# Mutating a minibinder against LptC

The target is the bacterial LPS export ABC transporter periplasmic protein LptC.

Target sequence: MTTIISIVTAISMKGSKQALPKPVLQQLPQNIDVAMHKARFTEMSDGTTVWELVAERADYDKNGEVAFLSGIRMEFAKTRSVGAIVVTAAQGEYSSKSRNVRLRGKVHVTTESGASVETESVDYLAATSQFRTAEPVLFRHQRLALAAKGMEFDVMDQKARFHRSVDATVAGL

Starting minibinder: MKKVIYKELKEDEIVTFKTKDLEDDLLVIVKLGNVVVTFDGEEKTVTIDFDATDEQIEYLKQQ

The two are predicted to dock like this:
Amino acid sequence: MTTIISIVTAISMKGSKQALPKPVLQQLPQNIDVAMHKARFTEMSDGTTVWELVAERADYDKNGEVAFLSGIRMEFAKTRSVGAIVVTAAQGEYSSKSRNVRLRGKVHVTTESGASVETESVDYLAATSQFRTAEPVLFRHQRLALAAKGMEFDVMDQKARFHRSVDATVAGL
Amino acid sequence: MKKVIYKELKEDEIVTFKTKDLEDDLLVIVKLGNVVVTFDGEEKTVTIDFDATDEQIEYLKQQ
């Protein structure tokens, strides 16, 4: 059996026990990560894109269940009220089982509506369509500036909830 | 039973809240354009509703 694609016949993909029907089937020794540059991940629902993530580098574990990411830009398709949501972060993880995304390192969120969030980490929980963090956050939208410890944003409800130690400044319009 | 305050701020008016300073039975609702901010004294949380309707605002006022 050749490696190249390594395995030039389609069989390499159909009869194989390897997790990836990819080129070549390169069944690498244990502990070798598959590294990709400019990796792109997309979540779809009913034919519509829910979010897309591009990472400068993605390293998969040998079972293909978790991708370890660096240099991340994640974008949610236009949501009902805040519009598109863009998140950038230095590192993160994508789980193919849960479809959750964990983002860390100078996390910055902006929305088409003009809101922004700065924090050290945030998780996107696919099962509930929520962004969640327990870290300190700085939030701004229009004349509202808010610092808090912990935040949740429910994409379906278009609501943000800020926990403990909330200091908010609201200036009227 | 909560005390509910609804407020639309004037252009140059600034209000600062710390949730630890809110009375436990106080609910403050602030409208900022099309966004509603709710300060809950019981839970010590702030909720920002980016999709609030006038009906939802009236419901909150009656809490």

All structures and binding outcomes here are computer predictions, judged by a model's score for the interface rather than by experiment.

## p.Phe17Asn and p.Thr45Lys

In the starting design, our first reference, binder Phe17 makes a backbone hydrogen bond with target Ala168, while Thr45 only grazes target Arg161, Phe162 and His163. Replacing both leaves predicted affinity about level, so the reference stays.

Asn17 keeps the backbone bond, which needs no aromatic ring, and Lys45 rests against target His163. Binder Asp49 gains a salt bridge as Glu43 loses one, so small effects may cancel.

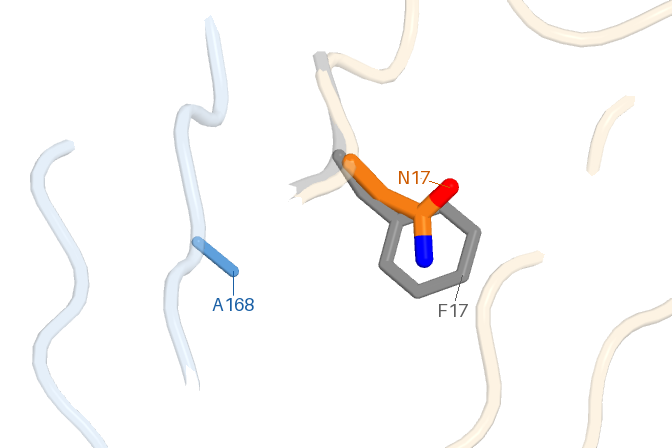
The site of p.Phe17Asn beside target Ala168, with the old side chain gray, the new one orange and the target blue. Only one of the repeated predictions is pictured each time, with dashes for its possible hydrogen bonds; some don't hold up in repeat predictions, and the text doesn't count them.

## p.Glu13Asn

Glu13, in the binder's second strand, pairs its backbone with target Gly172. The score barely distinguishes this variant from the reference. Asparagine makes the same bond, suggesting that the negative charge contributes little.

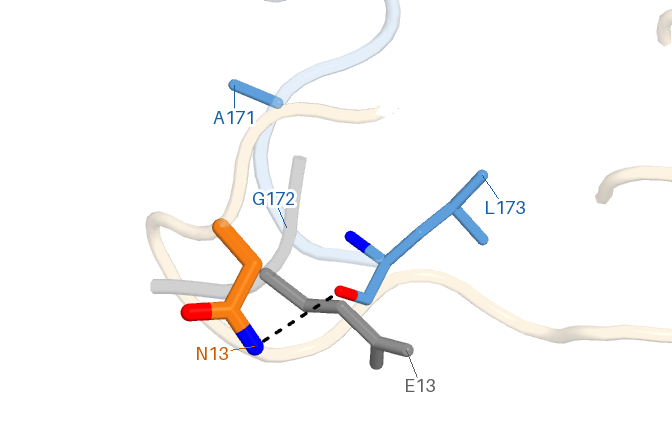
p.Glu13Asn with target Ala171, Gly172 and Leu173.

## p.Glu43Asp

From a binder loop, Glu43 forms a salt bridge with target Arg161. Shortening it is expected to make little difference. Asp43 keeps the charge but has no lasting contact with the target, so the bridge looks dispensable.

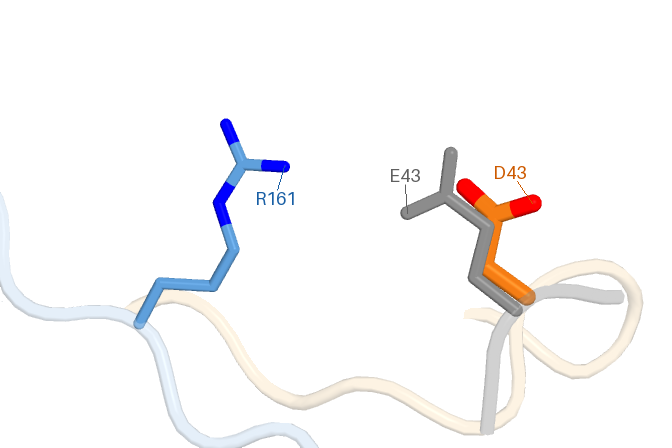
p.Glu43Asp near target Arg161.

## p.Glu43Gln

Glutamine preserves the length of binder Glu43 but removes the charge that pairs with target Arg161. Predicted affinity holds steady, and the reference is unchanged. Gln43 also loses contact, perhaps at little cost because water competes well for exposed charges.

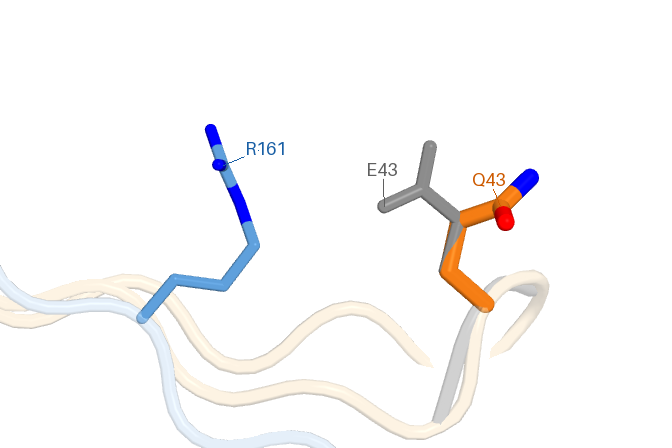
p.Glu43Gln near target Arg161.

## p.Phe39Leu and p.Phe50Asn

Binder Phe39 leans on target Ala168. Phe50, in a loop, nestles among target Val82, Phe139, His141, Phe153 and Gln158, with backbone bonds to Ser81 and Gln158. The double mutation is inferior by the score and is dropped.

Leu39 no longer holds a target contact. Asn50 touches target Val82 and hydrogen-bonds to His141, but loses the other packing and both backbone bonds. A small amide is probably a poor filling for this aromatic pocket, though either mutation could contribute.

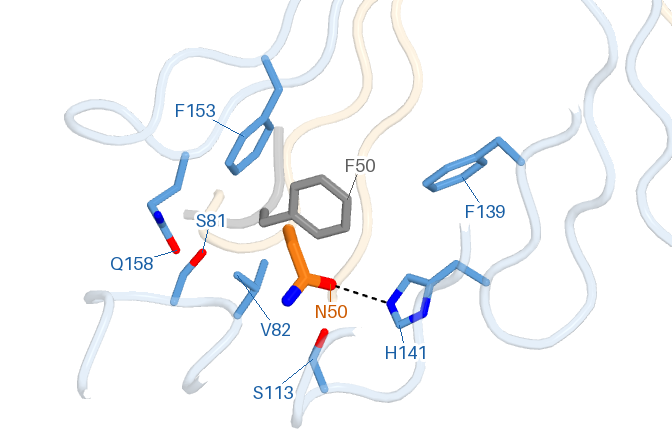
p.Phe50Asn amid target Ser81, Val82, Ser113, Phe139, His141, Phe153 and Gln158.

## p.Val46Met

Val46, in the binder's fifth strand, touches target Leu146 and Val166 and pairs its backbone with Phe162. With methionine, predicted affinity rises, and this variant becomes the reference.

Met46 retains those contacts and adds packing against target Leu144 and Phe162. Its longer, flexible side chain seems to fill more of this hydrophobic patch.

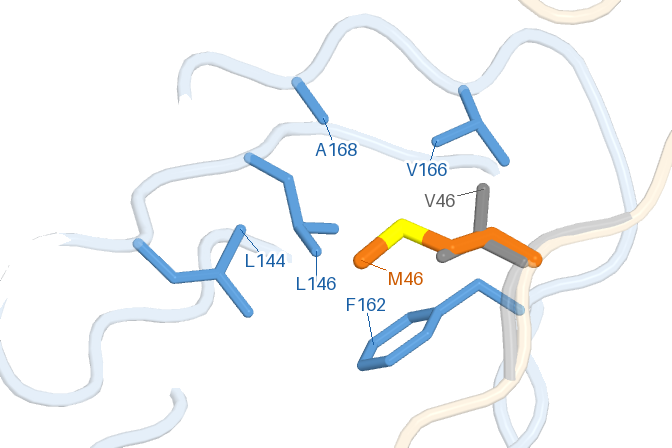
p.Val46Met with target Leu144, Leu146, Phe162, Val166 and Ala168.

## p.Ile14Met and p.Leu32Arg

Binder Ile14 lies against target Ala171, and Leu32, in the third strand, against target Arg143 and Val170. Together the mutations are expected to help, and both are carried forward.

Met14 spans target Thr169 and Ala171. Arg32 hydrogen-bonds to the target backbone at His141 and Ala171 and to the His141 side chain, while packing against Leu144, Gly172 and Leu173. Arginine's long stem and multiple hydrogen-bond donors plausibly suit this mixed surface, but its share of the gain cannot be separated from that of Met14.

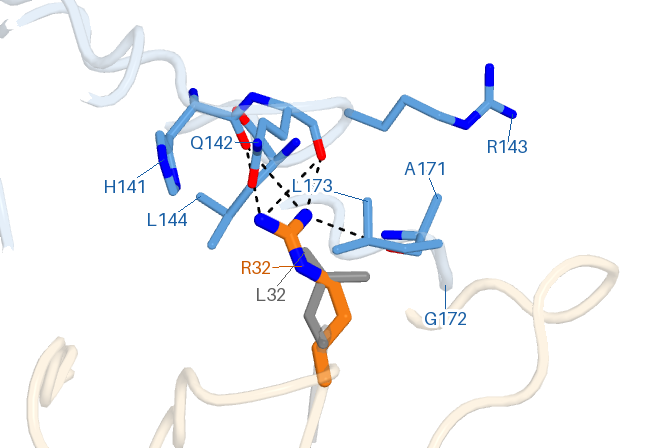
p.Leu32Arg with target His141, Gln142, Arg143, Leu144, Ala171, Gly172 and Leu173.

## p.Lys18His

Binder Lys18 sits against the acidic target residue Asp167. Predicted affinity falls with histidine, so lysine stays.

His18 still touches Asp167 and even adds a hydrogen bond, while binder Val15 loses its packing against target Val170. Histidine is mostly neutral, so the new bond may not repay the loss of a positive charge beside an acid.

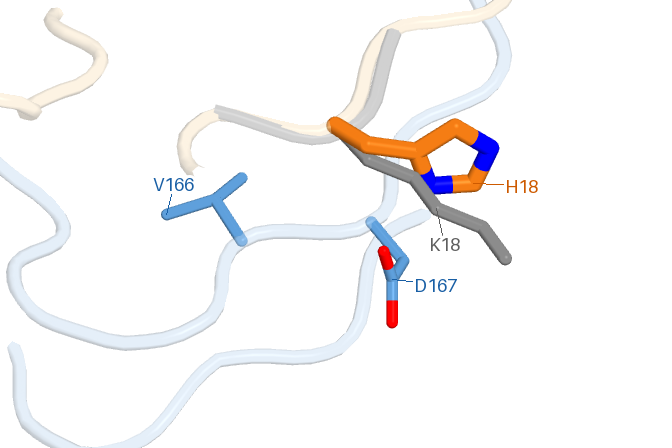
p.Lys18His beside target Val166 and Asp167.

## p.Lys18Glu, p.Val35Ile, p.Thr47Trp and p.Asp49Glu

In the reference, binder Lys18 contacts target Asp167, and Asp49 forms a salt bridge with target Lys159. Val35 just brushes target His141, as Thr47 does Ala160 and Arg161. This variant is far inferior by the score and is discarded.

Ile35 now packs against target His141, Trp47 lies on Lys159 and Arg161, and Glu49 keeps the bridge. However, Glu18 puts a negative charge next to target Asp167, and binder Arg32 and Asp51 each lose a hydrogen bond. Repulsion is a reasonable suspect, though four simultaneous changes leave the cause open.

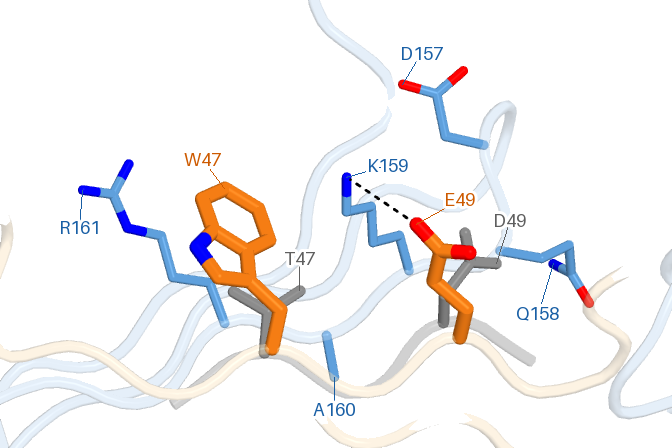
p.Asp49Glu and p.Thr47Trp along target Asp157, Gln158, Lys159, Ala160 and Arg161.

## p.Lys10Leu and p.Glu13Gly

The binder's loop residue Lys10 scarcely reaches target Gly172, the backbone partner of Glu13. Changing both is expected to hurt badly, and neither is kept.

Leu10 and Gly13 each gain a backbone bond with target Leu173, but binder Leu9 comes away from Ala171 and Gly172, and Val15 from Val170. Since asparagine is tolerated at position 13, the trouble may be glycine's flexibility or the new leucine rather than the loss of glutamate.

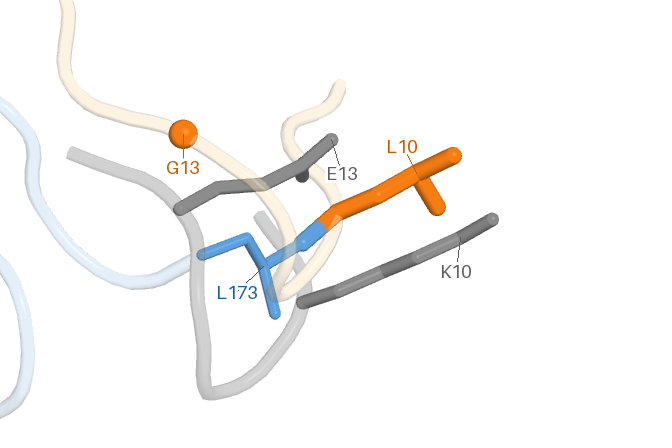
p.Glu13Gly and p.Lys10Leu near target Leu173, with the old binder laid onto the new pose.

## p.Leu9Lys, p.Glu13Asn, p.Lys18Arg and p.Met46Val

Binder Leu9 covers target Val170, Ala171 and Gly172, while Glu13 pairs with Gly172 and Lys18 touches Asp167. Met46 contacts target Leu146, Val166 and Ala168 and pairs with Phe162. Predicted affinity falls steeply, and the reference stands.

The model cannot place this binder reliably, leaving no contacts to interpret. Asn13 and Val46 have both appeared in bound models, so suspicion leans toward Lys9, a charge on a nonpolar patch, or Arg18.

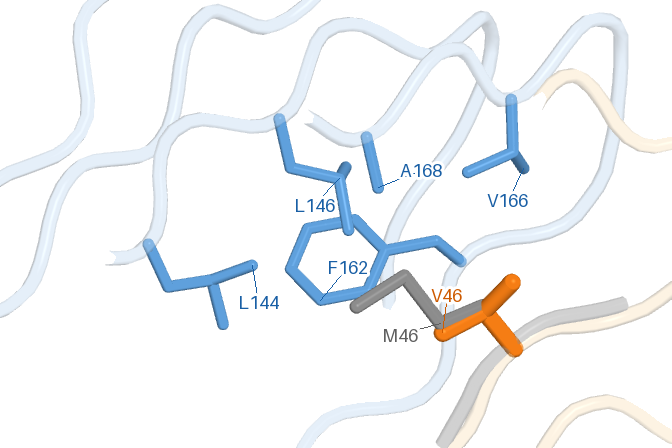
p.Met46Val with target Leu144, Leu146, Phe162, Val166 and Ala168.

## p.Thr45Ser and p.Met46Glu

Binder Thr45 now rests on target His163, and Met46 on Leu146, Val166 and Ala168. By the score, this pair is much inferior to the reference and is set aside.

The binder shifts on the target, and Ser45 makes only glancing contacts. Glu46 keeps target Leu146 and the Phe162 backbone bond and hydrogen-bonds to Ser165, but leaves Val166 and Ala168. The cost of burying a carboxylate among hydrophobic residues could explain the shift, although serine may play a part.

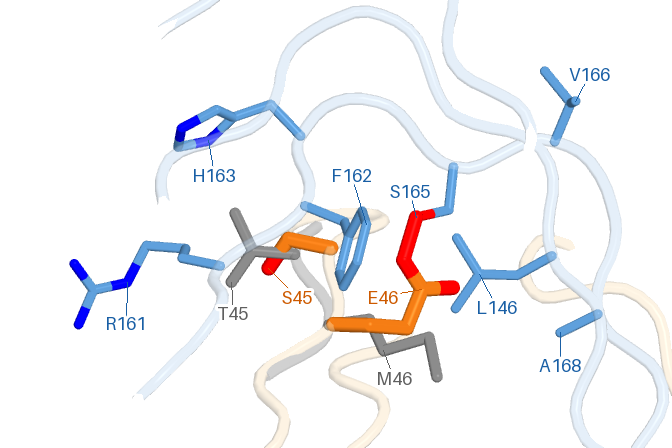
p.Met46Glu and p.Thr45Ser with target Leu146, Arg161, Phe162, His163, Ser165, Val166 and Ala168.

## p.Met14Arg and p.Phe50Arg

Binder Met14 lies across target Thr169 and Ala171, and Phe50 fills the pocket lined by target Val82, Phe139, His141, Phe153 and Gln158. The two arginines are expected to hurt severely and are rejected.

No dependable bound arrangement emerges. As with Asn50, a polar replacement for the ring accompanies a loss, which hints that the pocket prefers a hydrophobic occupant. Neither variant tests position 50 alone.

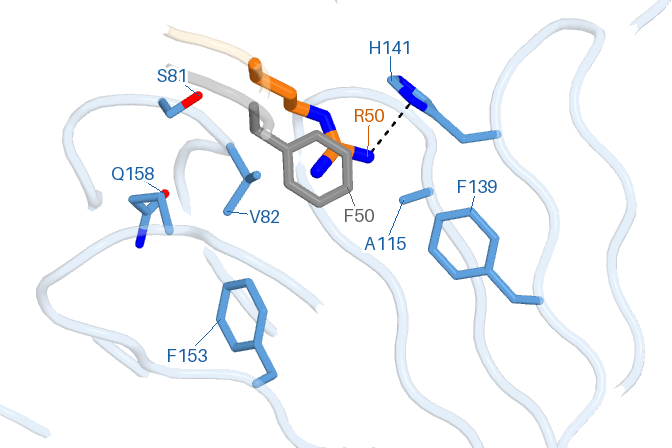
p.Phe50Arg amid target Ser81, Val82, Ala115, Phe139, His141, Phe153 and Gln158.

## p.Thr16Gln and p.Phe17Ile

Binder Thr16 lightly touches target Ala168 and Thr169, and Phe17 pairs its backbone with Ala168. This variant is superior by the score and takes over as the reference.

Gln16 and Ile17 make essentially the same contacts as before, so these do not explain the gain. Isoleucine's preference for strands might steady the pairing, but that is conjecture.

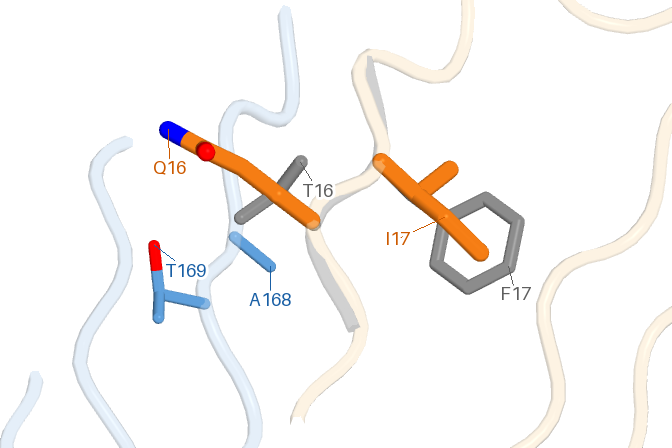
p.Phe17Ile and p.Thr16Gln beside target Ala168 and Thr169.

## p.Val15Ile and p.Met46Ile

Binder Val15 pairs its backbone with target Val170, while Met46 touches Leu146, Phe162, Val166 and Ala168. With two isoleucines, predicted affinity falls sharply, and the reference is retained.

Both backbone pairings survive, but Ile46 packs only against target Leu146 and Ser165. Binder Thr19 loses all its contacts with target Val166 and bonds to the Ser165 backbone instead. Either isoleucine may fit awkwardly enough to disturb this end of the strand pairing.

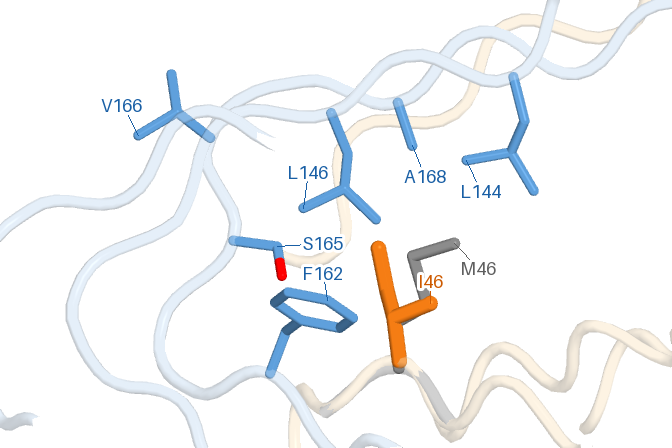
p.Met46Ile with target Leu144, Leu146, Phe162, Ser165, Val166 and Ala168.

## p.Glu11Tyr, p.Gln16Asn, p.Met46Val and p.Gln56Ser

Binder Glu11, in a loop, makes a backbone hydrogen bond to target Arg143 and touches Leu173. Gln16 skims target Ala168 and Thr169, Met46 occupies the patch around Leu146, and Gln56, in the helix, has no regular target contact. The combination is expected to help and becomes the new reference.

Tyr11 keeps the old contacts and adds packing against target Arg143. Asn16 hydrogen-bonds to target Thr169 and the Ala168 backbone, while Ser56 stays clear of the interface. Val46 gives up packing with target Phe162 and Ala168, and binder Arg32 and Val37 gain contact with Val170. These additions may outweigh the smaller side chain at 46, so the result does not show that valine beats methionine.

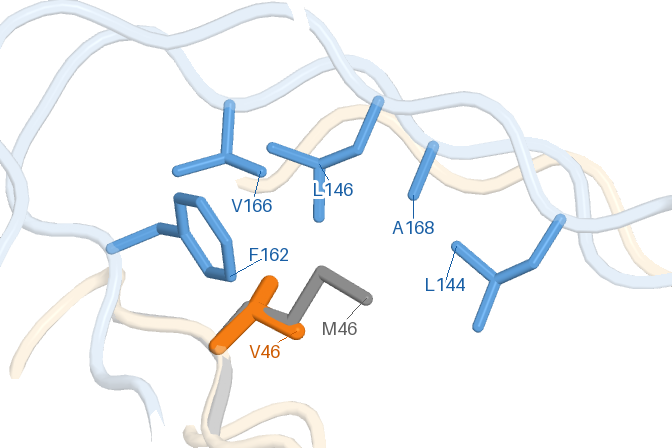
p.Met46Val against target Leu144, Leu146, Phe162, Val166 and Ala168.

## p.Lys18Glu and p.Arg32Lys

Binder Lys18 adjoins target Asp167. Arg32 hydrogen-bonds to the backbone and side chain of target His141 and packs against Leu144 and Val170 through Leu173. Predicted affinity falls for this pair, and both mutations are left behind.

Glu18 again brings like charges together. Lys32 bonds to target Gln142 and touches Arg143, Val170 and Ala171, but loses His141, Leu144, Gly172 and Leu173. Both repulsion and the loss of arginine's broad bonding group are plausible causes.

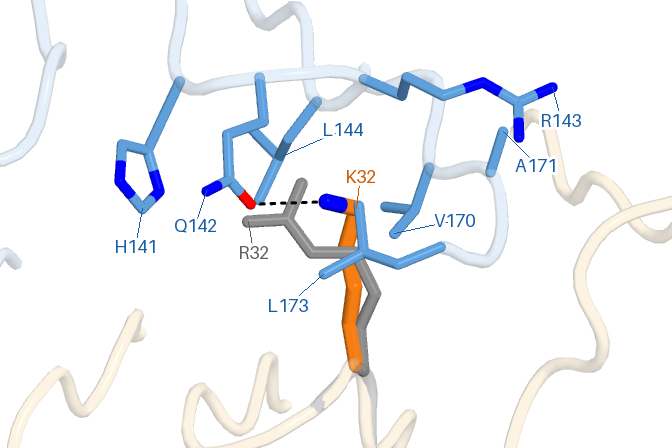
p.Arg32Lys with target His141, Gln142, Arg143, Leu144, Val170, Ala171 and Leu173.

## p.Val35Thr

Val35, in the binder's fourth strand, makes only marginal contact with target His141. Threonine is roughly equal by the score, so valine stays.

Thr35 has no persistent target contact, and binder Arg32 trades its bond to the target His141 side chain for one to the Ala171 backbone. Position 35 appears peripheral enough to tolerate a polar group of similar size.

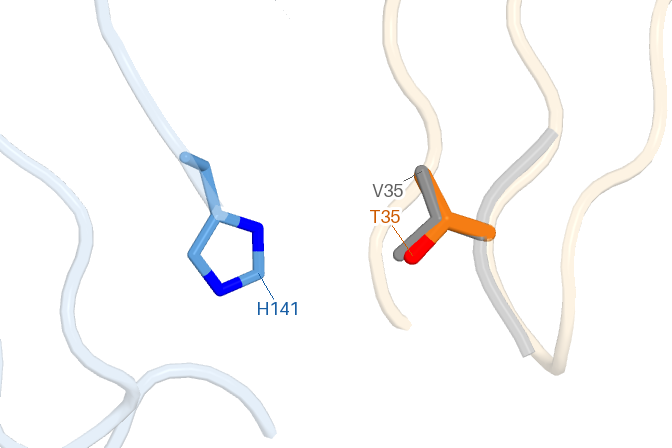
p.Val35Thr near target His141.

## p.Glu13Pro

Binder Glu13 still pairs its backbone with target Gly172. Proline here is expected to hurt greatly and is not adopted.

A backbone bond to Gly172 remains, but binder Leu9 loses target Ala171, and Tyr11 loses both its bond and its packing with Arg143. Proline's rigid ring probably reshapes the preceding loop. Alongside the asparagine and glycine variants, this suggests that backbone geometry matters more than charge here.

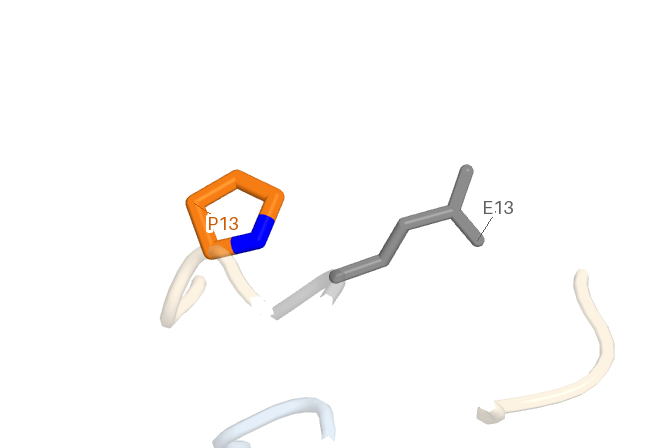
Close-up of p.Glu13Pro, with no target residue near enough to be drawn.

## The resulting design

The best design carries p.Glu11Tyr, p.Ile14Met, p.Thr16Asn, p.Phe17Ile, p.Leu32Arg and p.Gln56Ser, with position 46 back at valine. It is far superior to the start by the score, and its interface is modelled with confidence.

Final sequence: MKKVIYKELKYDEMVNIKTKDLEDDLLVIVKRGNVVVTFDGEEKTVTIDFDATDESIEYLKQQ

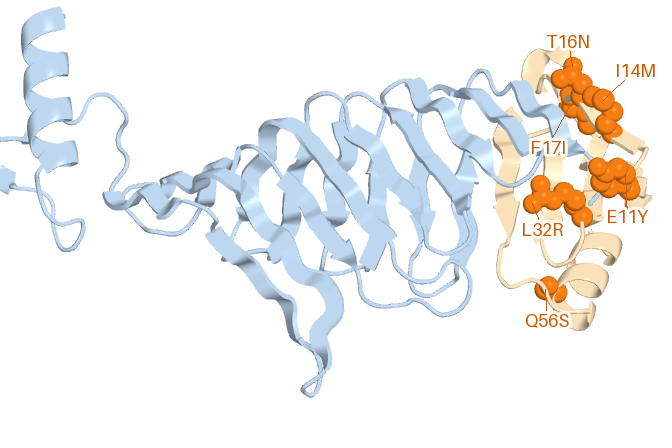
The whole final complex, with the target pale blue, the binder pale orange and side chains that differ from the start as orange spheres.

## What LptC wants from a binder

The predictions favor two runs of backbone pairing. Binder positions 13, 15, 17 and 19 follow target Gly172, Val170, Ala168 and Val166, while 46, 48 and 50 follow Phe162, Ala160 and Gln158.

Hydrophobic side chains support this framework: binder Phe50 in the aromatic pocket, Ile48 against target Phe139, Leu144 and Phe162, methionine or valine at 46 beside Leu146, and Leu9 over Val170 and Ala171. At the margins, the models favor binder Lys18 beside target Asp167. Arg32 at target His141, Tyr11 at Arg143 and Asn16 at Thr169 also look useful, though each arrived with other mutations. Binder positions 35 and 43 tolerate the conservative changes tried.

The clearest things to avoid are proline at binder position 13 and histidine at 18. Combined variants also argue against glycine at 13, glutamate at 18 or 46, lysine at 9 or 32, polar residues at 50, and paired isoleucines at 15 and 46. Extra hydrogen bonds alone do not ensure higher predicted affinity, especially when nearby packing is lost.